# Shaping a minibinder to the surface of Mrt4

The binder covers a mixed surface on metazoan ribosome assembly factor Mrt4. Aromatic and aliphatic side chains from a short strand and nearby helices and loops form a hydrophobic patch, bordered by charged groups, many of them basic.

Target sequence: MPKSRRDKKVSLTKTTKKGLEVKQNLIEELRKCVDTYKHLFIFSVANMRNSKLKDVRNAWKHSRFFFGKNKVMMVALGRGPSDEYKDNLHKVSKLLRGEVGLLFTNRTKQEVEGWFDQFKETDYARAGNKATFAVTLDAGPLEQFTHSMEPQLRQLGLPTALKKGVVTLISDYDVCKEGDVLTPEQARILKLLGFEMAEFKVSIRCLWNSETGEFQQLTEDSGTEHAEEEEEMSAEDD

Starting binder sequence: SIRKDAREAKDELKKMLDKFEKMGFNVSSYRKEYDRYKDIAEKAYEKGDDKKIRRVYLLYMSIVFVFDRIEEELNQ

Co-folded model of the target and the binder:
Amino acid sequence: MPKSRRDKKVSLTKTTKKGLEVKQNLIEELRKCVDTYKHLFIFSVANMRNSKLKDVRNAWKHSRFFFGKNKVMMVALGRGPSDEYKDNLHKVSKLLRGEVGLLFTNRTKQEVEGWFDQFKETDYARAGNKATFAVTLDAGPLEQFTHSMEPQLRQLGLPTALKKGVVTLISDYDVCKEGDVLTPEQARILKLLGFEMAEFKVSIRCLWNSETGEFQQLTEDSGTEHAEEEEEMSAEDD
Amino acid sequence: SIRKDAREAKDELKKMLDKFEKMGFNVSSYRKEYDRYKDIAEKAYEKGDDKKIRRVYLLYMSIVFVFDRIEEELNQ
């Protein structure tokens, strides 16, 4: 009748086999990261190639990245002061727009910025961008263009003509001035001439410190990215 | 190309789902998301909608990164 008894084991918890629920798992994972890591960053993943995302994945194994579900990330962090998970996280949520990711890490701001600086690239400005320098053209041959391009150049507003089959600028022409908001025609001319005025880099939008609750915005917000992200996910919900 | 990138991400995510399922994890919620994203991507391929293809690419990779965390914790 001596019943060897009962251990205080909770070994049966191993039999749950870790159900991996999408929505519950992501919110819980985000909040665990808020509690675990010293720093939270928002960074842009726009134009990140798959090879570069694999580099991020490999280089930052002891940090955590989340992206692609801005509405879920907003819920996890909180949208306002009354529902935020920790102090000032609602300010981070306001910057979850467009193609962005969250990075949780114990590494410093300088280490994060230094690593992402290696992804700097230049690109052509688009219509609506501000010109960063003036571009003017002197009259004379534009030998970089074939004769078949002269009608397109003229449609864009360049004072061109063909002289013995060579595209020729008849008079001096100001393509843009520094600070101009580029028209579609100006942007196309700059691209055809090879003038890169837009710098692409992985931008860090903000930093949040989990030990102090301090929030620091690092770049100015772009409203265009916000609208596009909301529309794509809303279309699937409708 | 973004189309190639999205197909590679889709294949990597499928491989991870299969791997974790063979390990005994219930991944059914993630397979549901995978199937939904795959359907969205197929429609976007037909329309040539590169913005949506890139969005789906990022959604695939978001889940891949979640499984990376889980796998790292299992190997501790």

The 76-residue binder lays its third helix across target Leu53, Arg57, Phe65 and Phe67, while its first two helices add contacts alongside. All structures and effects here are predicted, and none comes from measurement. Each candidate mutates the best design so far and is compared with it.

## 1. Phe65Tyr

Binder Phe65, in helix 3, rests against target Arg57, Phe65 and Phe67. Phe65Tyr is a predicted regression from the starting design. Tyrosine adds a hydrogen bond to the backbone of target Phe65 but loses touch with target Phe67, and binder Lys51 and Leu58 also lose contacts. The polar bond apparently does not repay the lost packing, so phenylalanine stays.

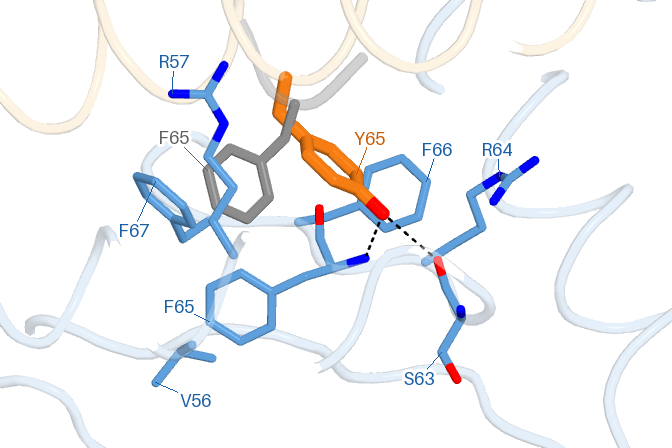
Phe65Tyr beside target Arg57, Phe65 and Phe67, with the old side chain gray, the new one orange and target residues blue. In every panel, a dashed line is a polar contact in that particular model; the description keeps to bonds found in a majority of the models.

## 2. Tyr57Met

Binder Tyr57, in helix 3, lies against target Asn50 and Leu53 and hydrogen bonds to the Asn50 backbone. Given Tyr57Met, the binder is predicted to bind better. Methionine keeps both packing partners, the pose shifts, and binder Asp5 now bonds to that backbone. A slimmer, flexible side chain may let the helices settle more comfortably. Met57 is carried forward.

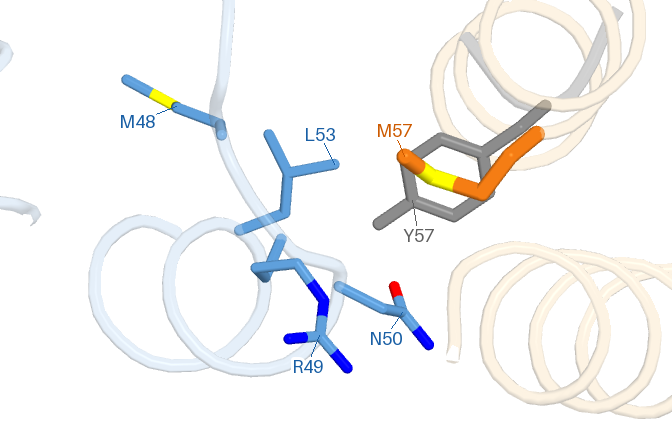
Tyr57Met beside target Asn50 and Leu53.

## 3. Asn26Phe

Binder Asn26, in the loop after helix 1, only grazes target Thr16 and Leu20. As a result of Asn26Phe, predicted affinity is neither gained nor lost. The ring meets target Lys18, Gly19 and Glu21, and its backbone pairs with target Leu20 and Val22. Contacts along this probably flexible target loop may be worth little. Asn26 stays.

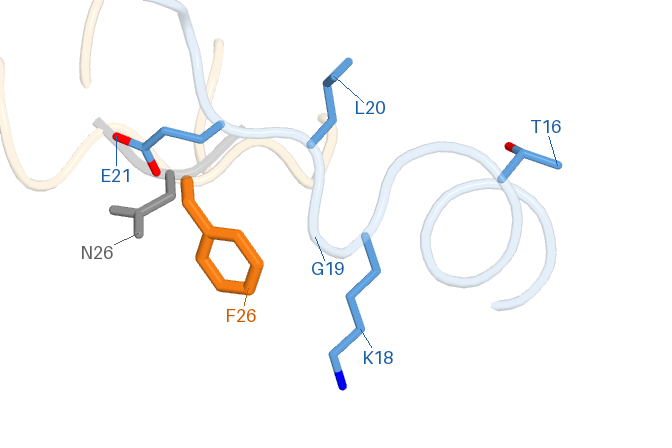
Asn26Phe beside target Lys18, Gly19, Leu20 and Glu21.

## 4. Arg55Glu

Binder Arg55, in helix 3, hydrogen bonds to the backbone of target Gly68 and touches target Met233. Following Arg55Glu, predicted affinity decreases relative to the best design so far. Glutamate cannot donate that hydrogen bond, and it brings a negative charge near target Glu231. Both effects plausibly contribute, and Arg55 is retained.

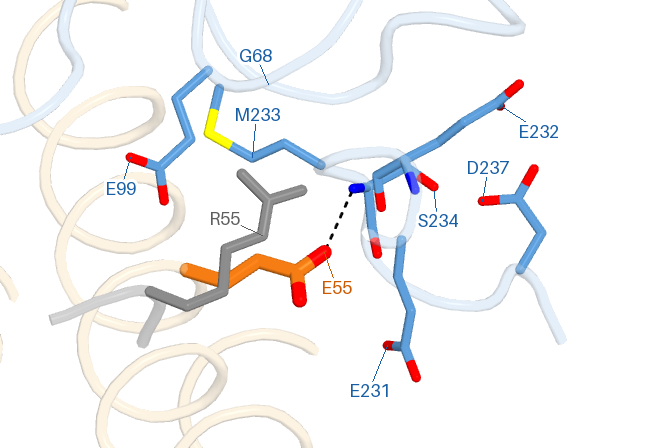
Arg55Glu with target Gly68, Glu231 and Met233.

## 5. Gln76Glu

Gln76, the binder's last residue, makes no lasting contact with the target. Gln76Glu brings essentially no predicted change from the best design so far. Glutamate finds no partner either, although binder Glu12 gains a salt bridge to target Lys54 as the pose shifts. The terminus seems to lie outside the working interface, and the mutation is not kept.

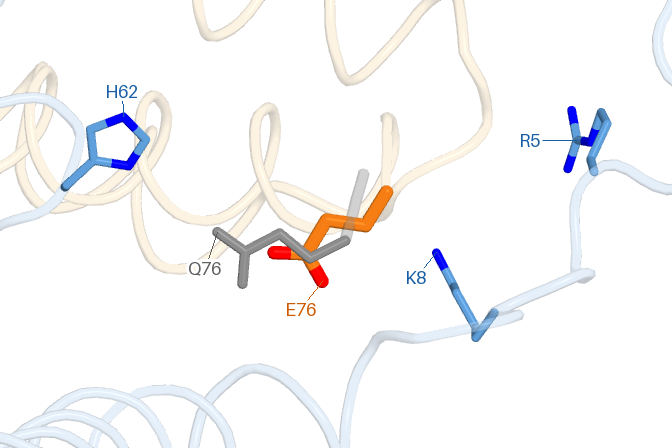
Gln76Glu with target Arg5, Lys8 and His62.

## 6. Glu12Leu/Glu72Asn

Binder Glu12, in helix 1, forms a salt bridge with target Arg57, and binder Glu72, in helix 3, forms one with target Arg64. With Glu12Leu/Glu72Asn, the binder is expected to bind worse. Leucine merely brushes target Lys54, and asparagine has no steady partner. Lost charge pairing is the likely cause, though the cost cannot be assigned to either mutation alone. Both glutamates stay.

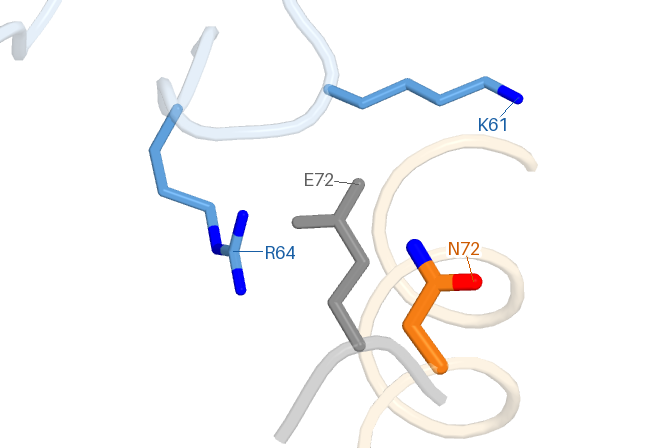
Glu72Asn with target Lys61 and Arg64.

## 7. Phe65Gln

Binder Phe65 now sits among target Val56, Arg57, Phe65 and Phe67. As a result of Phe65Gln, modelled affinity falls. Glutamine keeps only target Phe65, touching it and bonding to its backbone. As with tyrosine, a hydrogen bond seems a poor exchange for nonpolar packing here. The mutation is set aside.

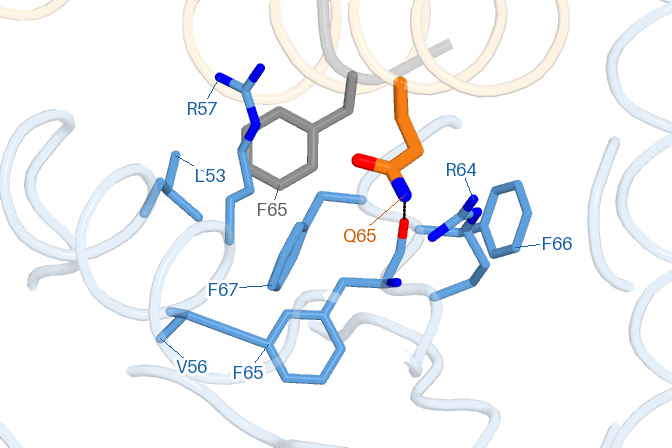
Phe65Gln among target Val56, Arg57, Phe65 and Phe67.

## 8. Glu8Trp/Tyr30Trp

Binder Glu8, in helix 1, hardly reaches target Asn50 and Lys54, while binder Tyr30, in helix 2, leans on target Leu20 and Val22. Following Glu8Trp/Tyr30Trp, computed affinity is maintained. Binder Trp8 covers target Asn50, Leu53 and Lys54, and binder Trp30 meets target Leu12, Asn25 and Leu26. However, the pose shifts and binder Arg55 and Met61 lose contacts, which may cancel the gains. Neither tryptophan is kept.

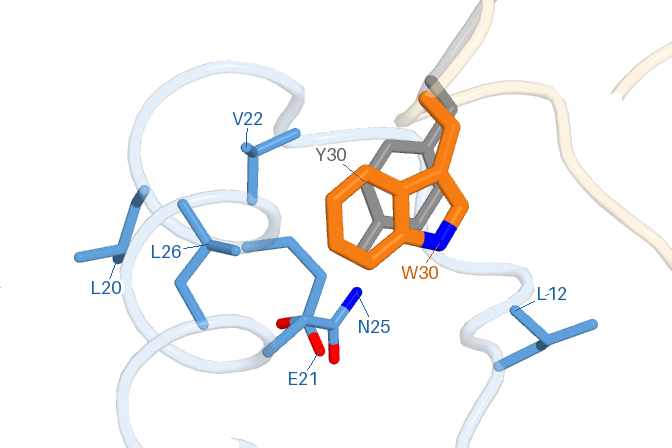
Tyr30Trp with target Leu12, Leu20, Val22, Asn25 and Leu26.

## 9. Phe65Gly

This candidate removes the binder ring that contacts target Val56, Arg57, Phe65 and Phe67. Phe65Gly is a large predicted regression from the best design so far. The binder can no longer be placed reliably, so no new contacts can be described. Glycine probably leaves the hydrophobic patch uncovered and may also destabilize helix 3. Phenylalanine remains.

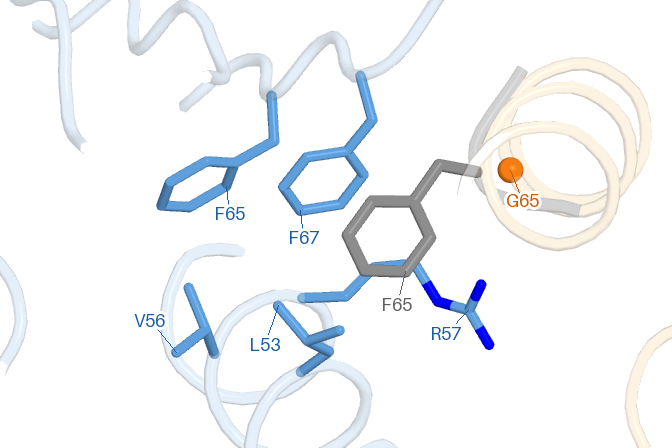
Phe65Gly with target Leu53, Val56, Arg57, Phe65 and Phe67.

## 10. Arg69His

Binder Arg69, in helix 3, forms a salt bridge with target Glu29 and lies against target Phe66 and the like-charged Arg64. Given Arg69His, the binder is predicted to bind better. Histidine gives up the salt bridge and sits against target Arg64 and Phe65. Being mostly neutral, it probably relieves repulsion while preserving packing. His69 is carried forward.

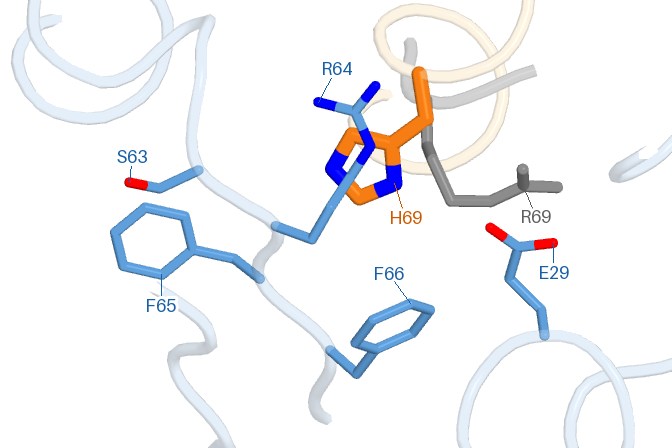
Arg69His beside target Glu29, Arg64, Phe65 and Phe66.

## 11. Lys52Thr

Binder Lys52, early in helix 3, has no stable partner on the target. As a result of Lys52Thr, predicted affinity is gained. Threonine only skims target Met233, which does not explain the result. The effect may be indirect, since the shifted pose brings binder Asn26, Tyr30 and Glu33 against target Gly19, Leu20 and Val22, respectively. Thr52 is carried forward.

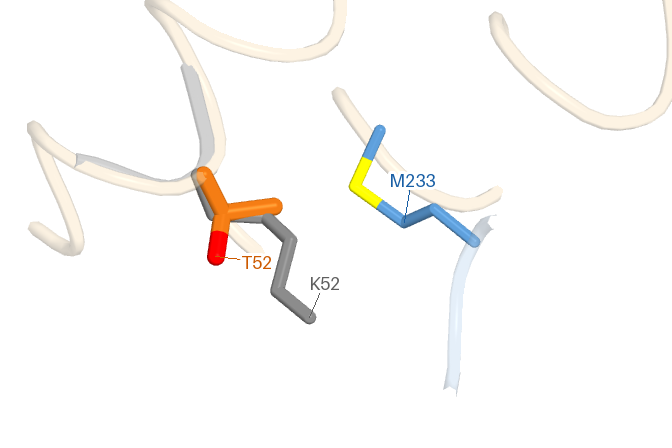
Lys52Thr near target Met233, with the old binder laid onto the new pose.

## 12. Ser29Leu/Met61Arg

Binder Ser29, in helix 2, touches target Glu21 and bonds to the backbone of target Val22. Binder Met61, in helix 3, covers target Leu53 and Phe67. Following Ser29Leu/Met61Arg, predicted affinity decreases sharply, and no dependable binding arrangement emerges. Burying a charge against hydrophobic residues is a plausible cause, but leucine also removes serine's hydrogen bonding group, and the effects cannot be separated. Both mutations are dropped.

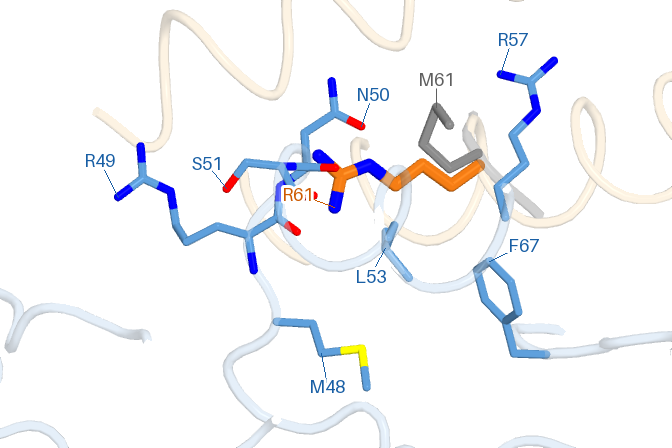
Met61Arg beside target Leu53 and Phe67, with the variant laid onto the earlier design's pose.

## 13. Val66Phe/Phe67Trp

In helix 3, binder Val66 touches target Phe66, and binder Phe67 touches target Leu20. Val66Phe/Phe67Trp is a predicted improvement on the best design so far. The new phenylalanine reaches target Asn25, Leu26 and Glu29, while the tryptophan has no lasting target contact. Binder Arg54 gains hydrogen bonds to the backbone of target Val45 and Met48, though contacts with target Leu20 are lost. Packing against the target helix may drive the gain, but neither mutation is tested alone. Both are carried forward.

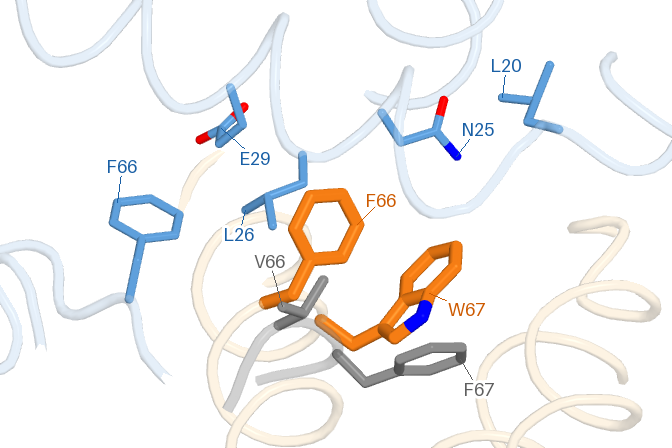
Val66Phe/Phe67Trp with target Leu20, Asn25, Leu26, Glu29 and Phe66.

## 14. Asn26Asp

Binder Asn26 now lightly brushes the target loop from Thr16 to Gly19. Given Asn26Asp, the binder is expected to bind about as well as before. Aspartate makes no steady contact, despite the lysines in that loop. Together with the phenylalanine result, this suggests that the side chain matters little. Asn26 stays.

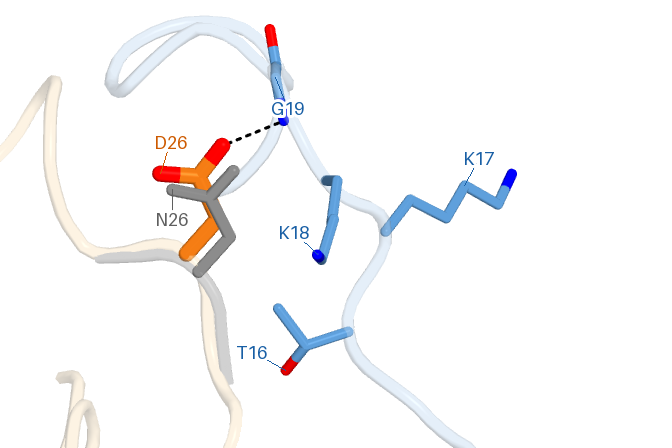
Asn26Asp with target Thr16, Lys17, Lys18 and Gly19.

## 15. Phe66Tyr

Binder Phe66 rests on target Asn25, Leu26 and Glu29. Phe66Tyr results in neither a gain nor a loss of predicted affinity. Tyrosine hydrogen bonds to target Asn25 and still touches target Glu29, but leaves target Leu26. This partly polar site seems to accept either ring, and phenylalanine is retained.

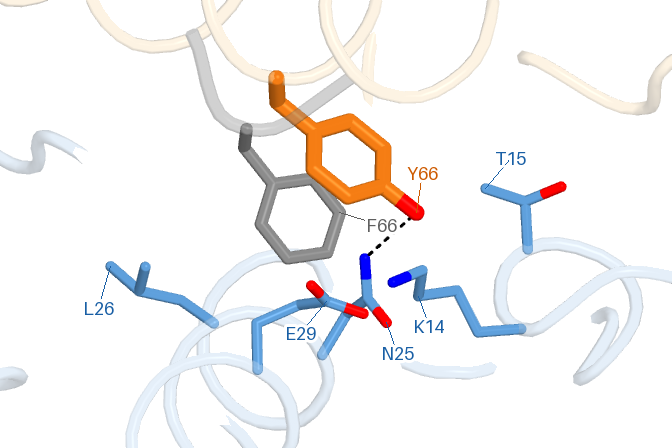
Phe66Tyr beside target Asn25, Leu26 and Glu29.

## What this target wants from a binder

The best design overall is candidate 13, which carries Lys52Thr/Tyr57Met/Val66Phe/Phe67Trp/Arg69His. It is predicted to bind far better than the start, with a confidently modelled interface.

Final binder sequence: SIRKDAREAKDELKKMLDKFEKMGFNVSSYRKEYDRYKDIAEKAYEKGDDKTIRRVMLLYMSIVFFWDHIEEELNQ

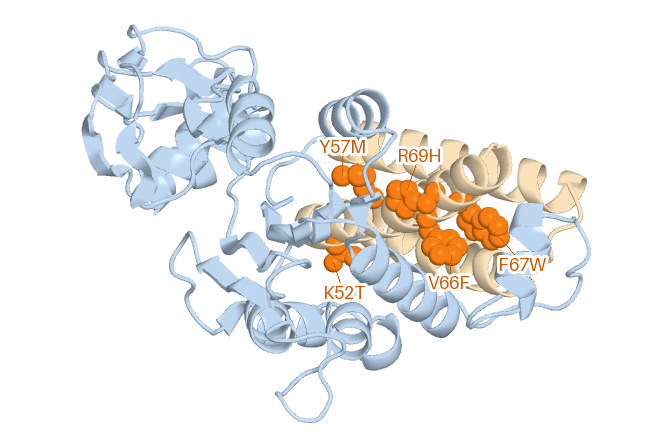
The final complex, with the target pale blue, the binder pale orange and side chains that differ from the start as orange spheres.

The predictions favor a hydrophobic face on helix 3, where binder Met57, Leu58, Met61 and Phe65 cover the patch around target Leu53 and Phe67. Binder position 65 prefers phenylalanine to tyrosine, glutamine and especially glycine, while position 57 prefers methionine to tyrosine. At binder position 66, either phenylalanine or tyrosine suits the neighboring target helix, at least with tryptophan at 67.

Around that core, the favored design matches charges and backbone groups. Binder Glu12 and Asp68 pair with target Arg57, and binder Glu72 pairs with target Arg64. Binder Arg54 and Arg55 donate hydrogen bonds to the target backbone. Histidine is favored over arginine at binder position 69, and threonine over lysine at 52, the latter for less clear reasons.

The predictions argue against an acid at binder position 55, against removing the acids at 12 and 72 together, and against combining arginine at 61 with leucine at 29. The changes tried at 26 and 76 make little difference. Extra contacts at the rim do not reliably raise predicted affinity, so the nonpolar core and its matching charges come first.